Stepwise editing of a nanobody against a DUF721 domain-containing protein

Target, a DUF721 domain-containing protein from a Desulfobacteraceae bacterium: MQDKRSKNSESVHIGEVLHTLILSCRKETHTELDIIRRIWNSALNATVTANAQPAALKESILLVTVKSSTVTHQLRFQLFDIMKKINTEMGHDRISEIKLKTGTF

Starting nanobody, numbered sequentially rather than by an antibody scheme: QVQLVESGGGLVQAGDSLRLSCAASGRDDDIFWPGWFRQAPGKERERVASILVAIGRTDYADSVKGRFTISRDNAKRTLYLQMNTLKPEDTAVYYCAAKELFQPYYWGQGTQVTVSS

Folding the sequences together gives this model.
């Protein structure tokens, strides 16, 4: 079982993404989280993404670190929609819940 | 971009096995979701199996779990669907499909699988 920057960029360098994954000692969970972060950063505005980021996957629960309560209101309003977008892009119901935790990143 | 070509369909008897193949060409993007879908006459297309290439994580529809196995040969850039213990309700056109983030699905032409009782 054997393993970009902006949402409007035309120049996603596929070789760079693949190179990073191949050369990294990262575990498989890190690869899934990186994909989810790309969806997150594309779906939400820059104010939200600068202050809230996916930090871990625990089974079907996405843990999101938020820097402060100021962005939390907007984010809570969007949680269902962003969860649906993540699952749509992943091709199946990968996450069932998003939990927010205050922290640093 | 990505081009998908299916093969291996045919007419078989209930209880038989069949292996479908999907050859992929074009991009070598680990974030696309190669998978198998099927559509029976008069029904909506449904996902049968998918695999996240980078980590080998698989997902199956409940109706095929335990009977079908998706796999990929990275060296040949080929996706397989091993279908065991086939049933008449598995009769459908089977499509190979891939998903790139923020893009519509890429579809193959389809291959007919017919399972007679």
């Amino acid at each position: 079982m054997q393993d970009k920057r902006s949402k409007n960029s035309e120049s996603v360098h596929i070789g760079e993404v693949l190179h990073t994954l191949i050369l990294s000692c990262r575990k498989e969970t890190h690869t899934e989280l990186d994909i989810i972060r790309r969806i997150w950063n594309s779906a939400l505005n820059a104010t939200v993404t600068a202050n809230a980021q996916p930090a871990a996957l625990k089974e079907s629960i996405l843990l999101v670190t938020v820097k402060s309560s100021t962005v939390t209101h907007q984010l809570r309003f969007q949680l269902f929609d962003i969860m649906k977008k993540i699952n749509t892009e992943m091709g199946h119901d990968r996450i069932s819940e998003i939990k927010l935790k205050t922290g640093t990143f | 971009q990505v081009q998908l070509v299916e093969s291996g369909g045919g007419l078989v008897q209930a209880g038989d096995s069949l292996r479908l193949s999907c050859a992929a060409s074009g991009r070598d993007d680990d974030i696309f979701w190669p998978g198998w879908f099927r559509q029976a006459p008069g029904k909506e297309r449904e996902r049968v199996a998918s695999i996240l290439v980078a980590i080998g994580r698989t997902d199956y529809a409940d109706s095929v779990k335990g009977r079908f196995t998706i796999s990929r040969d990275n060296a040949k850039r080929t996706l397989y669907l091993q279908m065991n213990t086939l049933k008449p309700e598995d009769t459908a056109v089977y499509y190979c499909a891939a998903k790139e983030l923020f893009q519509p699905y890429y579809w193959g032409q389809g291959t007919q699988v017919t399972v007679s009782s």

All structures and binding changes described here were predicted by computation, and none was measured.

Step 1. K99R, in CDR3, impaired predicted binding relative to the starting design. Lys99 had formed a salt bridge with target Glu89. Arginine retained the positive charge in a larger, flatter group, but the variant could not be placed reliably on the target, so its contacts were unknown.

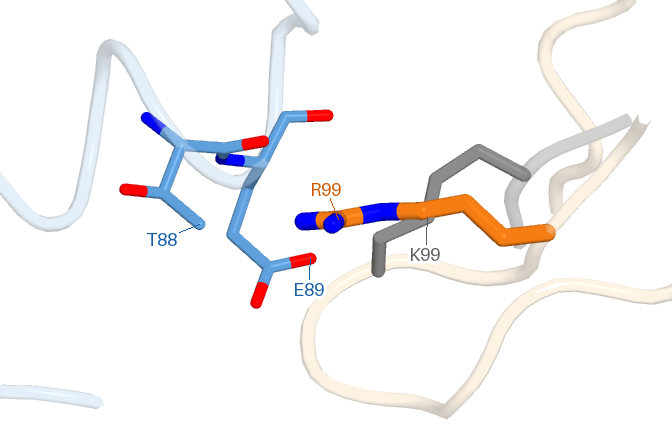
K99R overlaid on the earlier pose near target Thr88 and Glu89, with the old side chain gray, the new one orange and target residues blue. Dashes in these pictures mark polar contacts in a single prediction; the text counts only contacts that most of the models share.

Step 2. For the variant carrying I55V and L101F, the predicted strength of binding shrank. Ile55 in CDR2 had rested against target Glu28, Thr31 and Glu32, and Leu101 in CDR3 against target Ile35, Arg38 and Ile39. Shortening one side chain and enlarging the other may have spoiled this fit, but no dependable pose emerged.

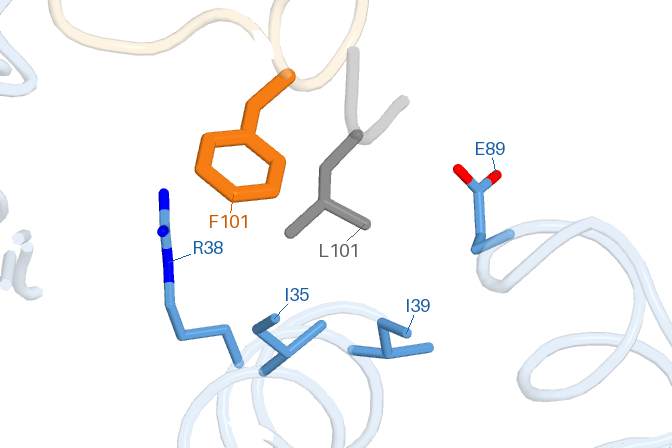
L101F overlaid on the earlier pose near target Ile35, Arg38, Ile39 and Glu89.

Step 3. The computed effect of R57E with F102H was unfavorable, and the binding mode became uncertain. Arg57 in CDR2 had paired with target Glu32, which glutamate would tend to repel. Phe102 in CDR3 had lain against target Ile39, Ser42 and Glu89, and histidine offered a more polar ring. Either edit could have been responsible.

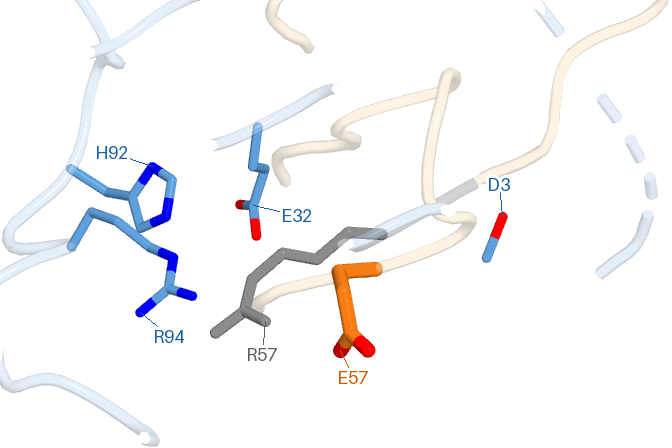
R57E overlaid on the earlier pose near target Asp3, Glu32, His92 and Arg94.

Step 4. Given F102L alone, the model expected diminished binding. Besides its packing, Phe102 had made a backbone hydrogen bond to target Glu89. Leucine preserved the nonpolar character with less surface, yet gave no trustworthy pose in this background. The starting design remained the running best.

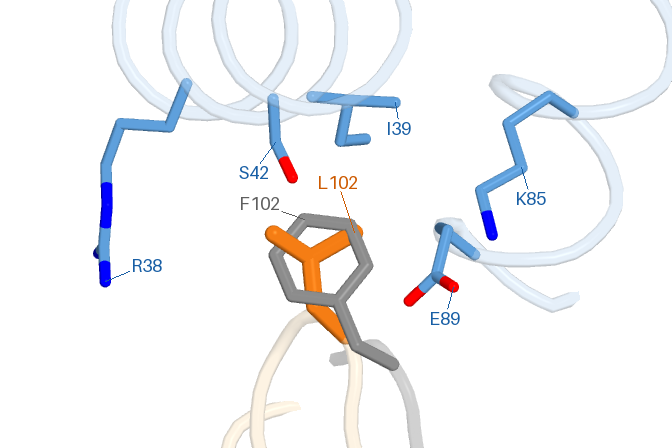
F102L beside target Arg38, Ile39, Ser42, Lys85 and Glu89.

Step 5. W33L, in CDR1, improved predicted binding and became the running best. Leu33 kept the tryptophan's contact with target Met90 but gave up its hydrogen bond to the backbone of target Glu89. The pose shifted, and binder Phe32 replaced Leu101 against target Ile35. The smaller side chain may have let the nanobody settle more favorably.

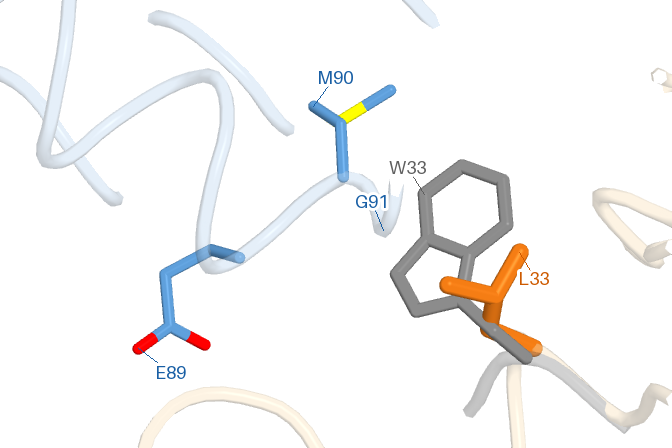
W33L beside target Glu89, Met90 and Gly91.

Step 6. With K99R on this new background, the computed strength of binding fell. Lys99 had both leaned on target Glu89 and formed a salt bridge with it. Arg99 kept the bridge and exchanged the packing for a hydrogen bond to that residue's backbone, apparently a poor trade.

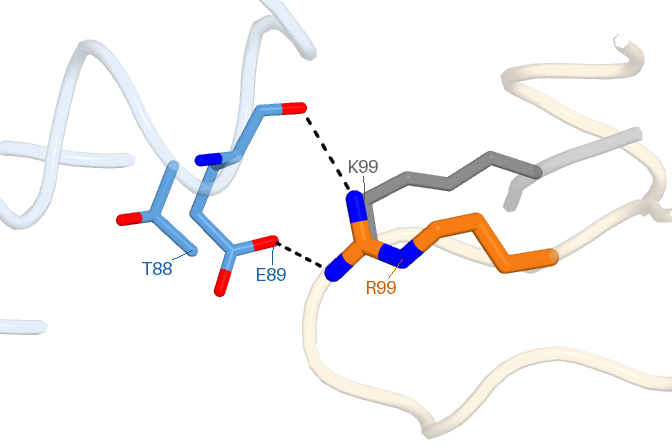
K99R beside target Thr88 and Glu89.

Step 7. The paired CDR3 edits E100S and L101I had an unfavorable predicted effect. Position 100 only grazed target Glu89 in either form. Leu101 had packed against target Arg38 and Ile39, whereas Ile101, which branches nearer the backbone, merely brushed target Arg38 and Glu89. Binder Leu33 gained target Gly91, but Phe32 left target Ile35 and Lys99 stopped packing on target Glu89, suggesting a looser interface.

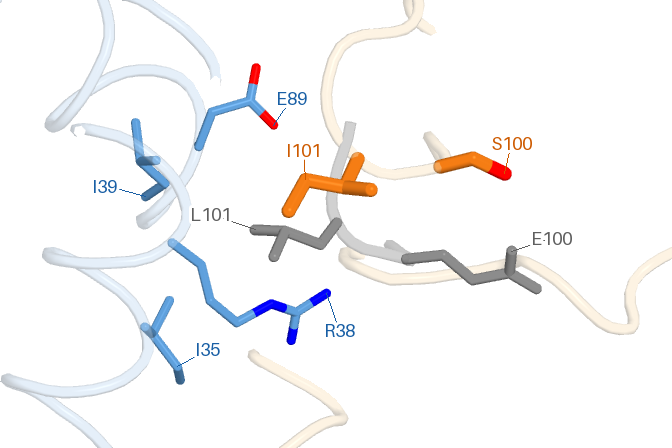
L101I and E100S with target Ile35, Arg38, Ile39 and Glu89.

Step 8. Given D59L, in CDR2, binding was expected to weaken. Leucine lay against target His92 as aspartate had, and binder Ala54 gained a contact with target His30. The histidine at target position 92 may prefer a polar or acidic neighbor, although the contacts did not establish this.

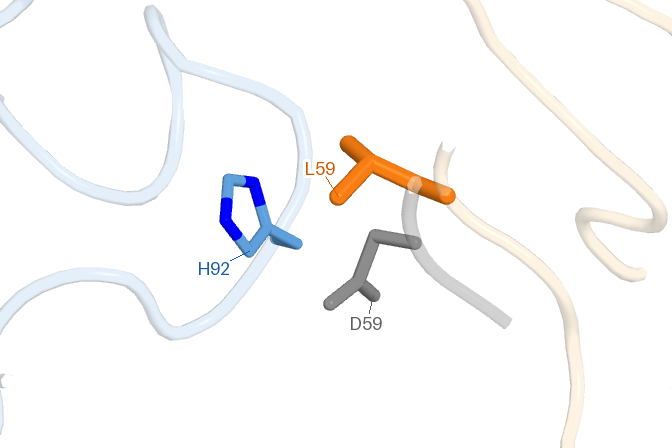
D59L beside target His92.

Step 9. D59V impaired predicted binding, although the contact with target His92 persisted. Two nonpolar side chains of different sizes had now fared worse than aspartate, which pointed toward the loss of the carboxylate rather than bulk alone.

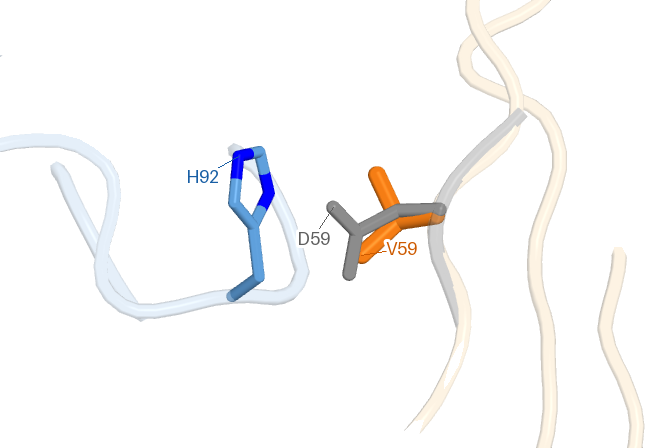
D59V beside target His92, with the old binder overlaid on the new pose.

Step 10. For F32W together with F102L, the predicted strength of binding grew, and the variant became the running best. Where Phe32 had touched only target Ile35, the larger Trp32 covered target Ile35, Arg38 and Ile39 and hydrogen-bonded to the backbone of target Glu89. Leu102 left target Ile39 and reached target Ala43 and Lys85, keeping its contacts with Ser42 and Glu89, including the backbone hydrogen bond.

The pose shifted again. Binder Leu33 gained target Gly91 and Ile55 moved from target Glu32 to Ile35, while Lys99 and Leu101 lost their packing on target Glu89 and Ile39, respectively. Since F102L alone had been unfavorable in step 4, its value may have depended on Trp32 or Leu33, and neither new edit could be credited separately.

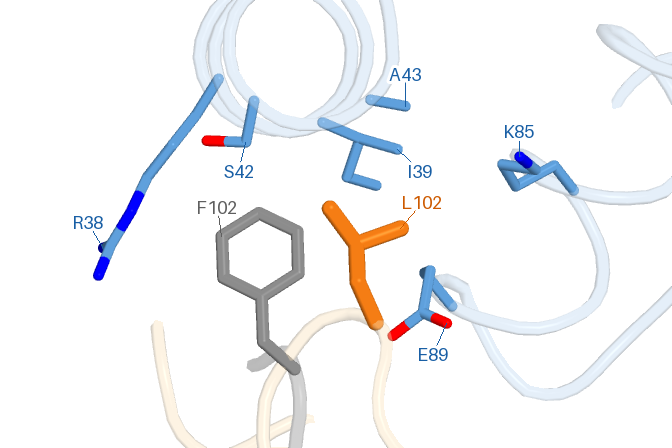
F102L beside target Arg38, Ile39, Ser42, Ala43, Lys85 and Glu89.

Step 11. The computed effect of K99R with L101M was strongly unfavorable. Arg99 retained the salt bridge to target Glu89, and Met101 added target Arg38 and Ile39 to the leucine's contact with Glu89. Binder Arg57 gained target His92, while Leu102 lost target Lys85. These modest changes did not explain so large a decline.

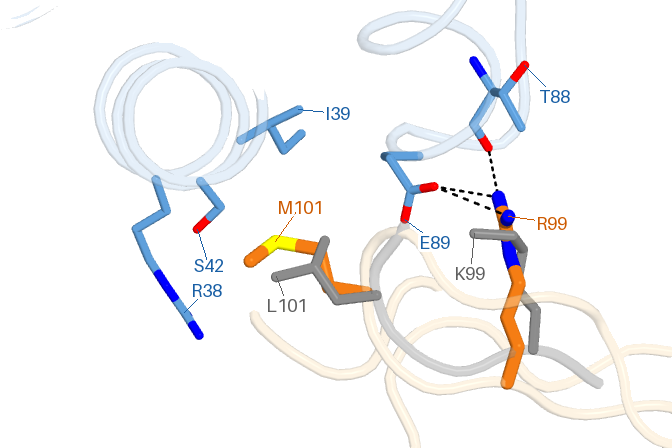
L101M and K99R with target Arg38, Ile39, Ser42, Thr88 and Glu89.

Step 12. Given W32M and L52P, the model expected greatly diminished binding and found no reliable pose. Methionine could reproduce neither the broad ring that Trp32 laid over target Ile35, Arg38 and Ile39 nor its side-chain hydrogen bonding. Proline replaced the leucine resting on target Met90 and may also have distorted CDR2.

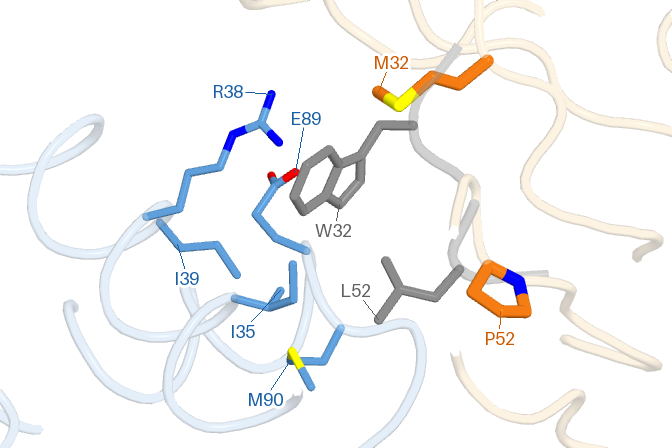
W32M and L52P overlaid on the earlier pose near target Ile35, Arg38, Ile39, Glu89 and Met90.

Step 13. A54P with R57S improved predicted binding, and both edits entered the running best. Pro54 kept the alanine's contact with target Ile35 and may have stiffened CDR2. Ser57 made no lasting contact, so the arginine's salt bridge to target Glu32 disappeared, but so did its close approach to the like-charged target Arg94. A firmer loop or relief of repulsion could have accounted for the gain.

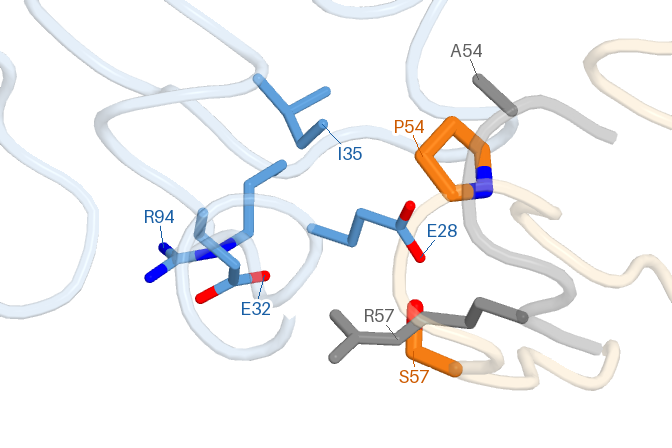
A54P and R57S with target Glu28, Glu32, Ile35 and Arg94.

Step 14. For the E100Y variant, the predicted strength of binding shrank sharply. Tyrosine, like glutamate, hardly reached target Glu89, so the effect appeared indirect. Binder Trp32 lost its packing on target Ile35, Arg38 and Ile39. New contacts from binder Ile31 to target Ile35 and Arg38, and from Leu101 to that arginine, seemingly could not compensate.

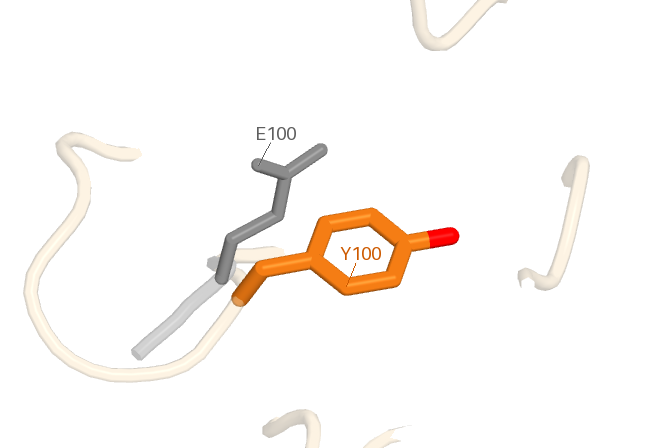
E100Y, with no target residue close enough to be drawn.

Step 15. S50Q combined with L101M had an unfavorable computed effect. In CDR2, the longer Gln50 still only skimmed target Gly91, while Met101 lay against target Ile39 instead of Glu89. That nonpolar pairing looked reasonable, and the contacts left the decline unexplained.

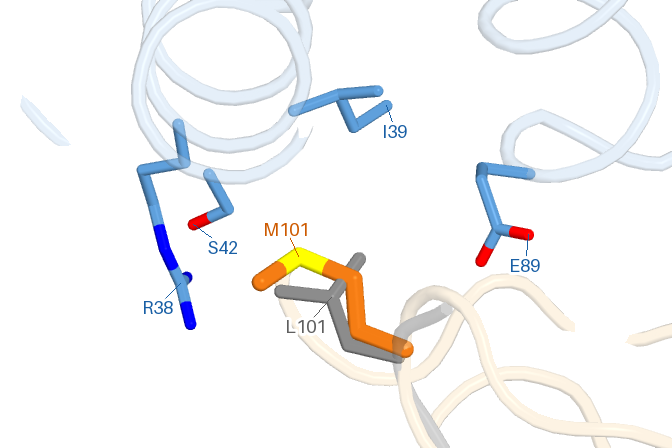
L101M beside target Arg38, Ile39, Ser42 and Glu89.

Step 16. Given L33H and L102S, binding was expected to be much weaker, and the placement of the nanobody became uncertain. Leu33 had covered target Met90 and Gly91, and Leu102 had sat among target Ser42, Ala43, Lys85 and Glu89. Making both positions polar probably removed important hydrophobic packing, though their separate contributions were unknown.

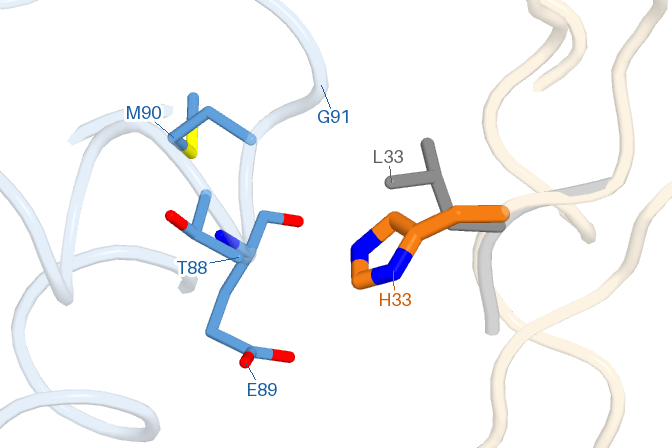
L33H overlaid on the earlier pose near target Thr88, Glu89, Met90 and Gly91.

Step 17. K99R, applied alone to the running best, impaired predicted binding. The salt bridge to target Glu89 survived, so the contacts offered no clear cause. Arginine had fared worse in every background tested, suggesting that the shape of lysine mattered as well as its charge.

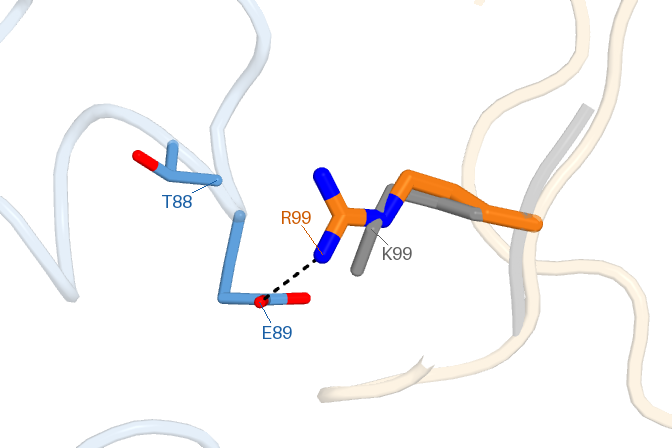
K99R beside target Thr88 and Glu89.

Step 18. With L102Y, the computed strength of binding dropped steeply. Tyr102 kept its contacts with target Ser42 and Glu89 and hydrogen-bonded to the backbone of target Arg38, but exchanged target Ala43 and Lys85 for Ile39. Binder Leu52 gained target Ile35, while Trp32 lost target Arg38 and Ile39. The two aromatic side chains appeared to compete for the same surface.

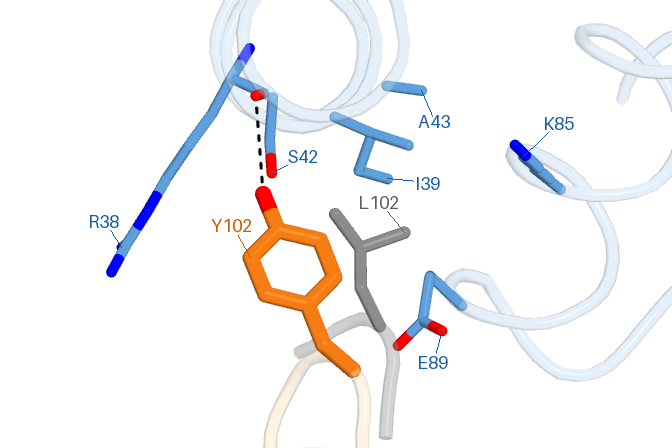
L102Y beside target Arg38, Ile39, Ser42, Ala43, Lys85 and Glu89.

The best design overall was that of step 13, carrying F32W, W33L, A54P, R57S and F102L. Its interface was modelled with confidence, and its predicted binding was far better than that of the starting nanobody.

Final sequence: QVQLVESGGGLVQAGDSLRLSCAASGRDDDIWLPGWFRQAPGKERERVASILVPIGSTDYADSVKGRFTISRDNAKRTLYLQMNTLKPEDTAVYYCAAKELLQPYYWGQGTQVTVSS

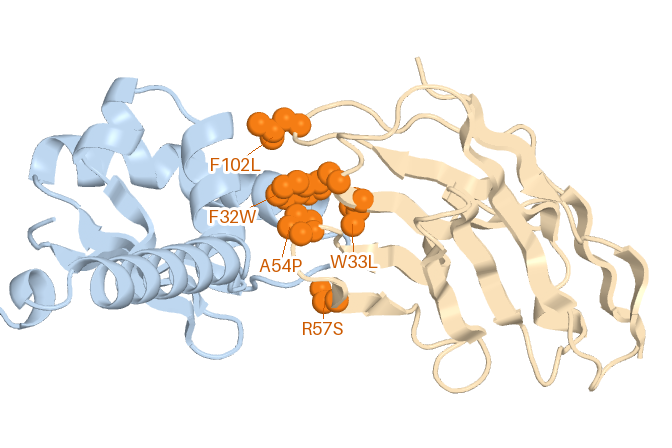
The final complex, with the target pale blue, the binder pale orange and side chains that differ from the start shown as orange spheres.

The predictions favored a binder that covered the helical patch of target Ile35, Arg38 and Ile39 with tryptophan at position 32, joined on Ile35 by binder Pro54 and Ile55. Alongside that tryptophan, they favored leucine at 102 against target Ser42, Ala43 and Lys85. Target Glu89 was the polar center, engaged by a salt bridge from Lys99, hydrogen bonds from Trp32 and the backbone of Leu102, and packing from Leu101. Leucines at 33 and 52 suited target Met90, framework Arg47 bonded to the backbone of target Gly91, and aspartate at 59 was preferred beside target His92. A salt bridge to target Glu32 was dispensable.

The predictions argued against arginine at 99, leucine or valine at 59, and tyrosine at 100 or 102, where it cost Trp32 its packing. Polar residues at 33 and 102, replacements of Leu101, and W32M with L52P were also disfavored, though only in paired edits. Additional contacts alone were a poor guide, particularly when they came at the expense of the tryptophan on the target's helix.